Mutational analysis of an antibody Fv designed against a Eubacterium nuclease-like domain protein

The target is a Phage-Barnase-EndoU-ColicinE5/D-RelE like nuclease 3 domain-containing protein from Eubacterium, or possibly one domain of it: MVDFNKMIKAGEYLPEFNLVTQSNLPCGPIYQSKGLRVHIEKRHPDCLAYLPHISEMLEFPDYIGKNPKEPNSIEIVKHYDANIMVAIKLDLKNDYLFIASLYAISDGKLKKHLNSGRLKPVCSLSLDLDAFFEKPYNESIKE

The starting antibody Fv is: VH: QVQLVQSGAELKKPGSSVKVSCKASGYDFIFYYINWVKQAPGQGLEWIGRIRPYNNEIHYNQDFKDKATLTVDKSTNTAYMELSSLRSEDTAVYYCARSDISSFEDWGQGTLVTVSS VL: DIQMTQSPSTLSASVGDRVTITCKASENIELSLSWYQQKPGKAPKLLIYGASKLHTGVPSRFSGSGSGTDFTLTISSLQPDDFATYYCGQYSGFKYTFGQGTKVEVK

A model of the two together, with the target as the first chain:
């Protein structure tokens, strides 16, 4: 039996996440273990600054999707200066959702996933994907 | 180069409202937060809230949720803050500031709002 | 809500002095701490982000350190241009919180 009092509730898995990703994951709390920081430090140290903002990313994601090679999982993306992907998985043994990882993806990879349908815009985005990634804004902002 | 240009000073009577503008240039307006910050005379900085035009994502400081209303006009790259039911304690300089997540990288010049009977 | 407490409130210093300003968060904020400089009649200006990273164009005499709850801004050798008020700030829990400020003035 998992002691949820020793975990941090990071956010809520909503029914529309299942609808958008054609998944059947349990709606309810998404948890963050205390080990997540150590994992990010080892694997994705450039993303440590985003760790305190996971709850905001879960409540206000820009894109939602599913890695077809990872069953019982979903992914969300928040487009800051970097495209931050949060991987969410189901613990099959204990039947709860948890943050598996947090990392950056390139604009090219984001465009590829949007074009393939792996990631889908949350809300009705009116932006042209090609215009979004070709705007000089991304170049000038990085300066 | 990033610029945030705010509307000019306002002199208002108690009970009225004011709408301050913040025109942005030099970056892609829809992907960054515009924050609003209050500084009363001789006082520190107080965050009012922020808006991200991409999805009209808005976050208010709870202390200001009944005082301030944040909007954007994407066609003119302009953010607005409206203060309602003005009182003397609303007299302050109000700044807009651009952020990604947590740091305010670029600031407007400030707008003085004076509430006087 | 997270409270940010700066100390000292006012600091008198001379050109050439090493100046240290502290900021204490009421809860662990990891590295999510920024430092701002403000001169009279001017907008604040970002100095340090991520607790220790220098913003573009900021002189190297400024440095930041700390993590968790205790943070420090250091000016290694105070210059005339550095007499100003300094604020720490952080964003978490859908709220941005500033410290109350530290005024650095001529001794």

The site considered here spans helical target residues (including R37, A49, Y50, P52, H53, S55, E56 and V122), strand residues (including D62, K78 and H79) and the loop residues F60, P61, Y80 and D81. Numbering is sequential along each chain. All structures and outcomes below are computed predictions, and none comes from an experiment. Each trial mutates the best design so far, called the baseline, and is compared with it.

Trial 1 makes VH E57I in CDR-H2. The starting design has no reliable placement on the target, so the glutamate's contacts are unknown. The modelled interface deteriorates. The variant cannot be placed either, leaving no structural explanation.

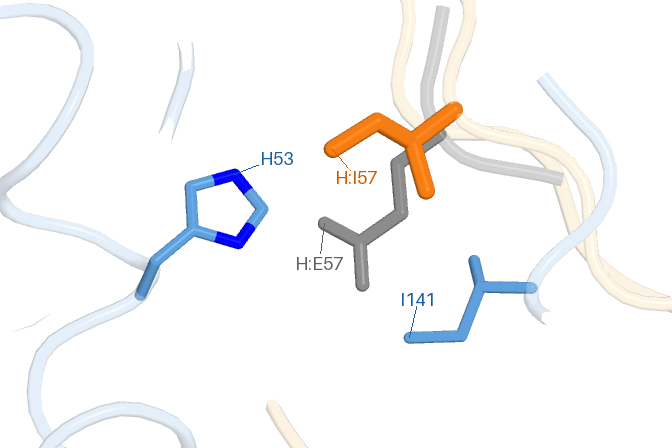
VH E57I near target H53 and I141, with the old binder laid onto the new pose, the old side chain gray, the new one orange and target residues blue. Throughout, dashed lines are the polar contacts of just the one model drawn; a bond that most other predictions lack is treated as absent in the text.

Trial 2 tests VH R52L, at another CDR-H2 residue whose partners cannot be assigned. The modelled interface deteriorates, and the starting design remains the baseline. With both poses uncertain, contacts cannot say why arginine fares better than leucine.

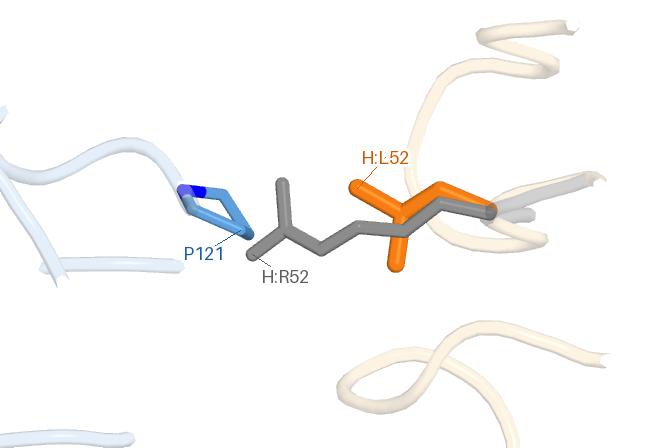
VH R52L near target P121, with the old binder laid onto the new pose.

Trial 3 introduces VH N55R in the same loop, where the asparagine likewise has no known contacts. The modelled interface improves, and the mutation is carried forward. The Fv now takes a defined position, with VH R55 resting against target V122 and hydrogen bonding to its backbone. The longer side chain probably reaches an anchor point that asparagine cannot.

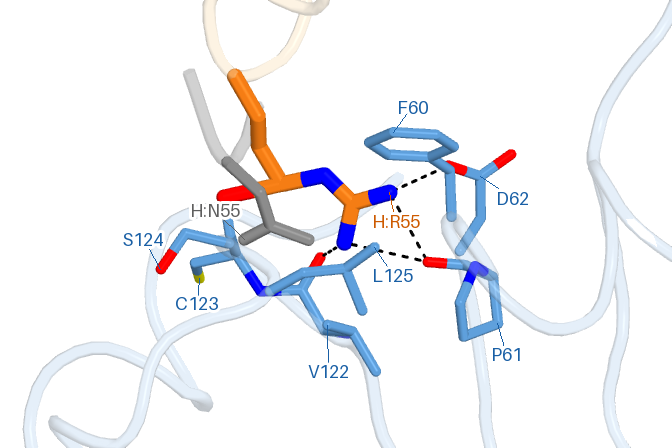
VH N55R with target F60, D62, V122 and C123.

Trial 4 makes VL Y91N in CDR-L3, where the tyrosine hydrogen bonds to target E56. The modelled interface deteriorates sharply. The complex loses its defined arrangement, plausibly because asparagine, although able to donate a hydrogen bond, is too short to reach the same carboxylate.

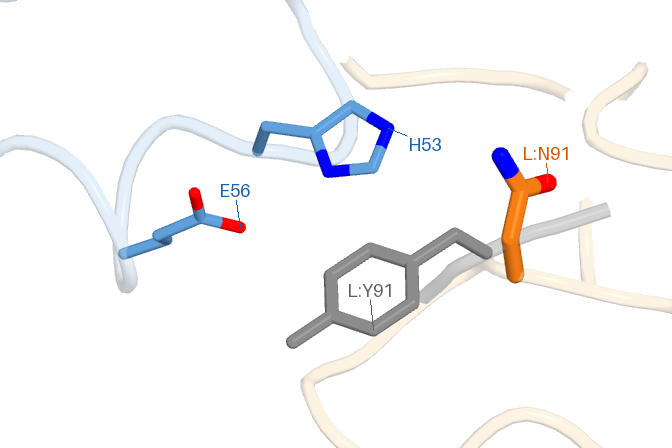
VL Y91N with target H53 and E56.

Trial 5 tests VH D100V in CDR-H3. The aspartate lies against target Y80 and D81 and hydrogen bonds to the D81 backbone, while sitting close to that residue's negative charge. A large deterioration of the modelled interface follows. The variant has no dependable pose, which suggests that the aspartate's polar contact is worth more than relief from charge repulsion.

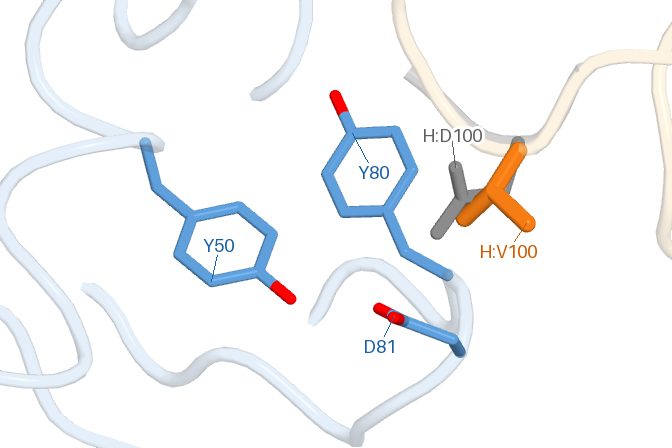
VH D100V with target Y50, Y80 and D81.

Trial 6 introduces VL S92T in CDR-L3, at a serine with no persistent target contact. The modelled interface improves, so the baseline now carries VH N55R and VL S92T. The threonine makes no persistent contact either, and the contacts do not explain the gain. Its branched side chain may help shape the loop.

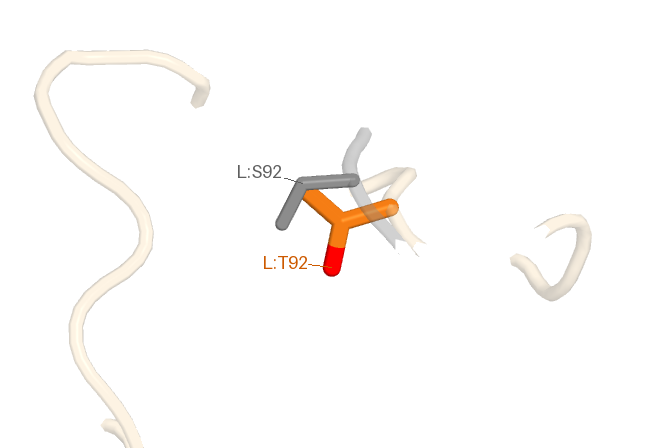
VL S92T, with no target residue close enough to be drawn.

Trial 7 combines VH Y33I/R52W/D100S. VH Y33, in CDR-H1, grazes target E56, K78 and Y80. VH R52 forms a salt bridge with target D62 and hydrogen bonds to the target H79 backbone, near the like charge of target K78, while VH D100 meets target Y80 and D81. The modelled interface deteriorates greatly. No trustworthy placement remains; loss of the salt bridge and backbone bonds is a plausible cause, but the mutations cannot be judged separately.

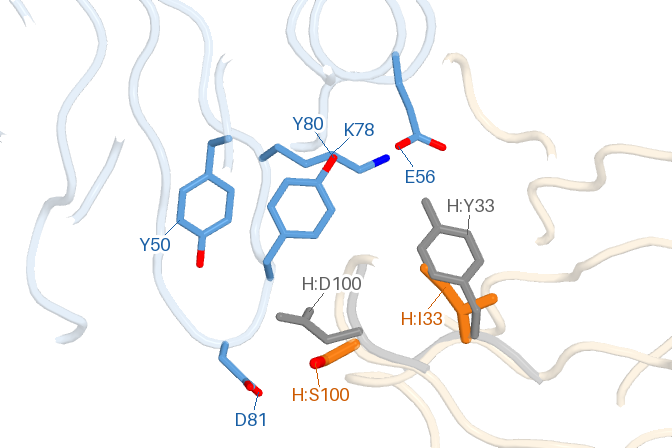
VH Y33I/D100S with target E56, K78, Y80 and D81, the variant laid onto the earlier design's pose.

Trial 8 makes VH I101F in CDR-H3, where the isoleucine nestles against target Y50, H53 and Y80. The modelled interface deteriorates markedly. The Fv can no longer be positioned with confidence. An aromatic ring is a chemically reasonable partner for these side chains, but this baseline may not accommodate its larger, flatter shape.

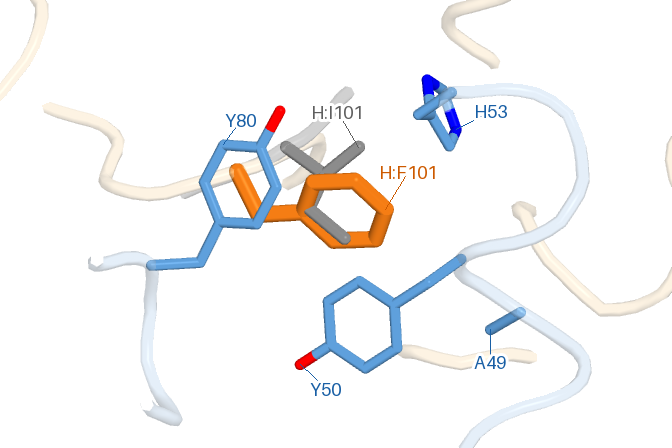
VH I101F with target A49, Y50, H53 and Y80.

Trial 9 tests VH H59T in CDR-H2. The histidine hydrogen bonds to target E56 and lies against both it and target F60. The result is a large deterioration of the modelled interface. The pose becomes uncertain, perhaps because threonine lacks the reach and flat surface to serve the acid and the ring together.

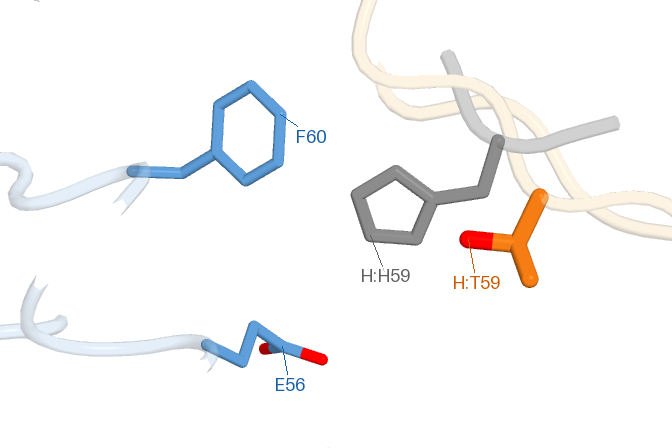
VH H59T with target E56 and F60.

Trial 10 combines VH D28H/Y33H/D100Y. VH D28, in CDR-H1, has no lasting target contact, VH Y33 brushes target E56, K78 and Y80, and VH D100 engages target Y80 and D81. The modelled interface deteriorates severely, and the complex is left ill defined. No single mutation can be blamed, although every variant lacking VH D100 has fared much worse than its baseline.

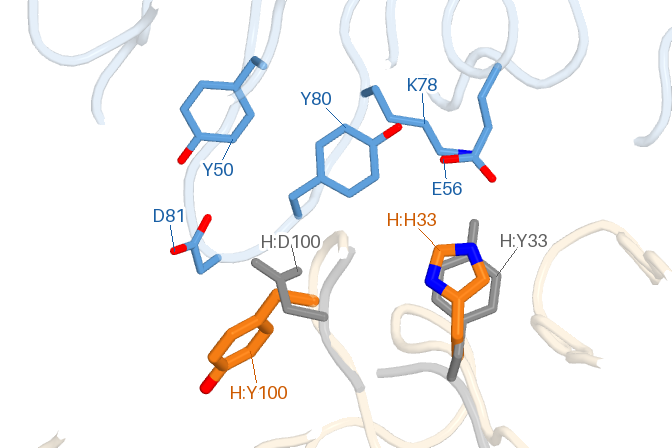
VH Y33H/D100Y with target E56, K78, Y80 and D81.

Trial 11 introduces VH E57Y. In this baseline the glutamate forms a salt bridge with target K78 and touches target F60, close to the acidic target residues E56 and D62. The modelled interface deteriorates sharply, with no reliable pose. Since isoleucine also loses here, pairing with the lysine probably outweighs the cost of the neighbouring acids.

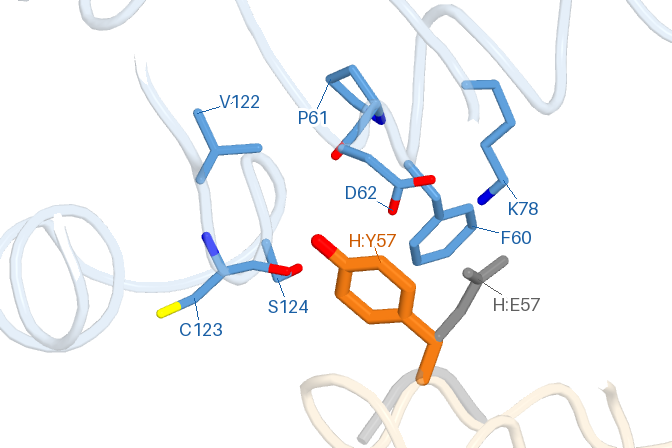
VH E57Y with target F60, D62 and K78, the variant laid onto the earlier design's pose.

Trial 12 makes VH F31K in CDR-H1, where the phenylalanine leans on target H79. The modelled interface deteriorates. Lysine still touches target H79, and a close approach of like charges between VH E105 and target D81 disappears. That relief is apparently not enough, and a flexible chain may cover the histidine less well than a flat ring does.

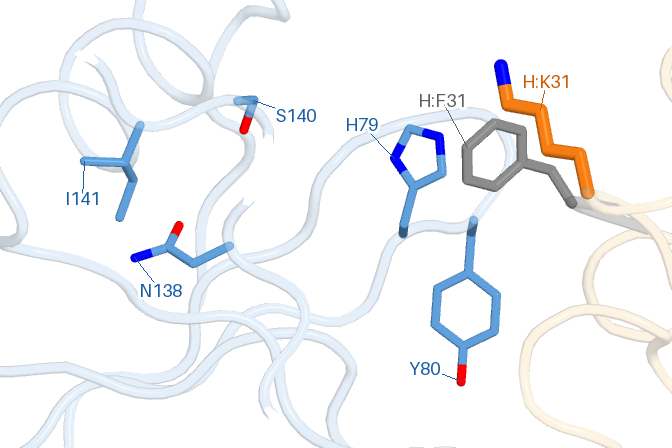
VH F31K with target H79, Y80, N138 and I141.

Trial 13 tests VH F31M, replacing the same ring beside target H79. Here too the modelled interface deteriorates. Methionine keeps the contact, but elsewhere VH H59 loses its hydrogen bond to target E56. Hydrophobicity alone seems insufficient, and methionine, like lysine, has no planar group.

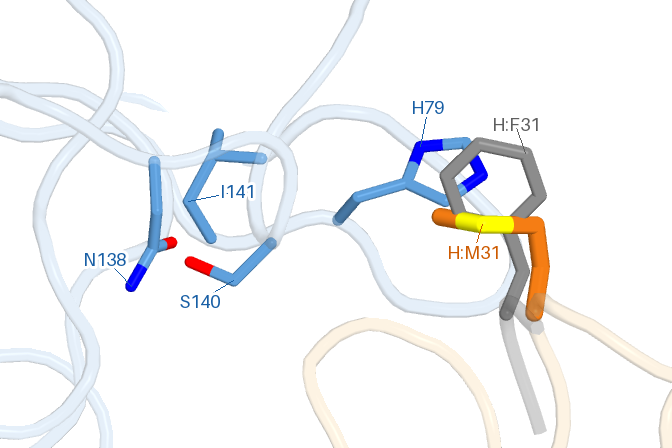
VH F31M with target H79, N138, S140 and I141.

Trial 14 combines VH F31R with VL S32N/A51V. VH F31 contacts target H79, VL S32 in CDR-L1 only skims target P52 and H53, and VL A51 in CDR-L2 has no regular partner on the target. The modelled interface improves greatly, and all three mutations enter the baseline. VH R31 lies against target H79 and hydrogen bonds to it and to the backbone of target Y80 and D81. VL N32 rests on target H53 and hydrogen bonds to it and to the target A49 backbone. VL V51 makes no lasting contact, while VL T92 now meets target P52 and VL F94 meets target S55. Arginine's planar, hydrogen-bonding tip may offer what lysine and methionine do not, and asparagine reaches farther than serine, but the gain belongs to the combination.

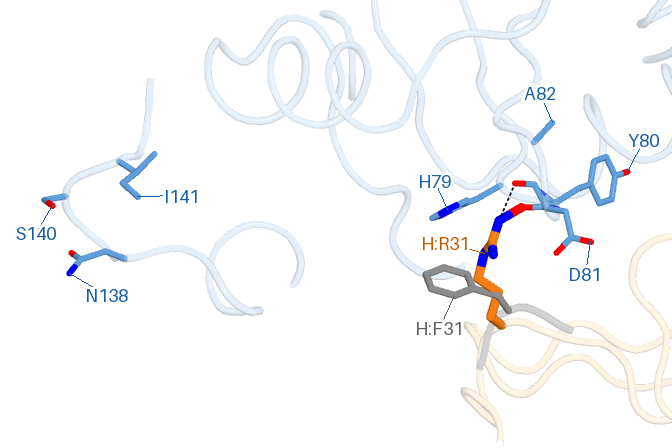
VH F31R with target H79, Y80 and D81.

Trial 15 combines VH R31K/E57W with VL N32I. VH R31 bonds to target H79, Y80 and D81, VH E57 pairs with target K78 beside target F60, and VL N32 bonds to target A49 and H53. The modelled interface deteriorates severely. The Fv has no settled position, probably because polar contacts are disturbed across both chains, though the share of each mutation is unknown.

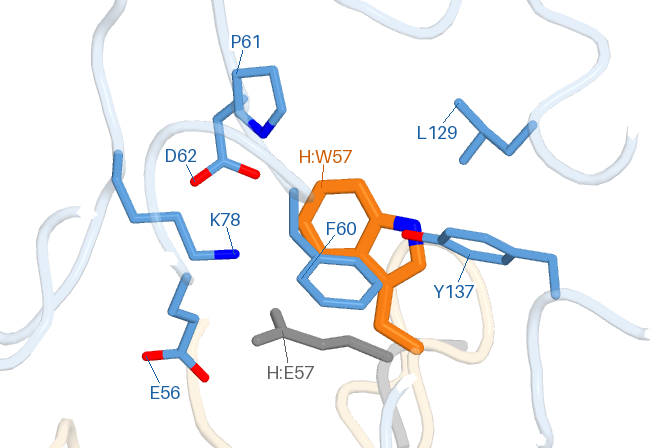
VH E57W with target E56, F60, D62 and K78.

Trial 16 makes VH I101F in the current baseline, where the isoleucine still touches target Y50, H53 and Y80. The modelled interface improves, and the mutation is kept. The ring retains those partners and adds target A49 and D81. VL E30 comes to lie against target R37, and VL Y91 gains a backbone hydrogen bond to target H53. In exchange, hydrogen bonds from VH R31 to the target Y80 backbone and from VH Y32 to target D81 are lost, as is the contact of VH D100 with target Y80. The background differs from that of trial 8 only by the trial 14 mutations, which may seat the Fv so that the ring fits.

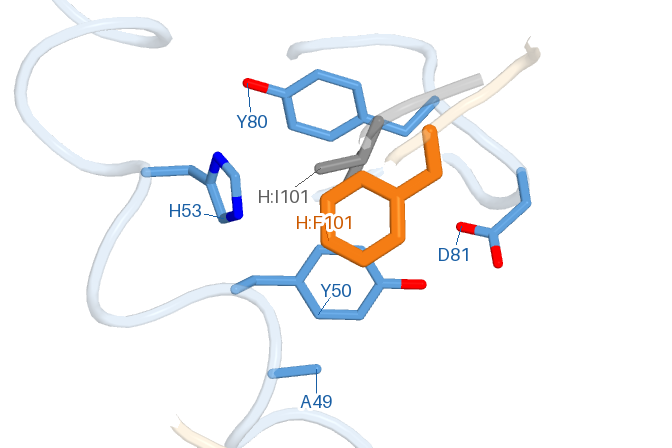
VH I101F with target A49, Y50, H53, Y80 and D81.

The best design overall carries VH F31R/N55R/I101F and VL S32N/A51V/S92T, and its modelled interface is confidently placed and greatly improved over the start. Its sequence is: VH: QVQLVQSGAELKKPGSSVKVSCKASGYDFIRYYINWVKQAPGQGLEWIGRIRPYRNEIHYNQDFKDKATLTVDKSTNTAYMELSSLRSEDTAVYYCARSDFSSFEDWGQGTLVTVSS VL: DIQMTQSPSTLSASVGDRVTITCKASENIELNLSWYQQKPGKAPKLLIYGVSKLHTGVPSRFSGSGSGTDFTLTISSLQPDDFATYYCGQYTGFKYTFGQGTKVEVK

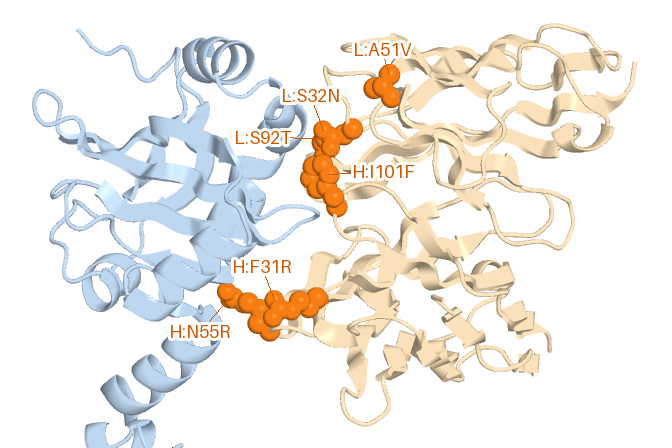
The whole final complex, with the target pale blue, the binder pale orange and the side chains that differ from the start as orange spheres.

The predictions favor a binder that matches this target's mixed charges residue by residue. In CDR-H2, VH R50 pairs with target E56, VH R52 with target D62 and VH E57 with target K78, while the long VH R55 reaches target V122. Rings that can hydrogen bond suit VH 59 and VL 91 beside target E56, and VL F94 covers target S55, E56 and F60. Elsewhere the favored design places an aspartate at VH 100 against target D81, an amide at VL 32 toward target A49 and H53, a threonine at VL 92 on target P52 and an acid at VL 30 opposite target R37.

Phenylalanine at VH 101, among target Y50, H53 and Y80, is favored only once VH R31, VL N32 and VL V51 are present. Those three are supported as a set, and VH R31 is not among the final model's steady contacts. The predictions disfavor lysine or methionine at VH 31, shorter side chains at VH 59 and VL 91, and hydrophobic replacements for the charges at VH 52, 57 and 100, even though each of those charges sits near a like charge on the target.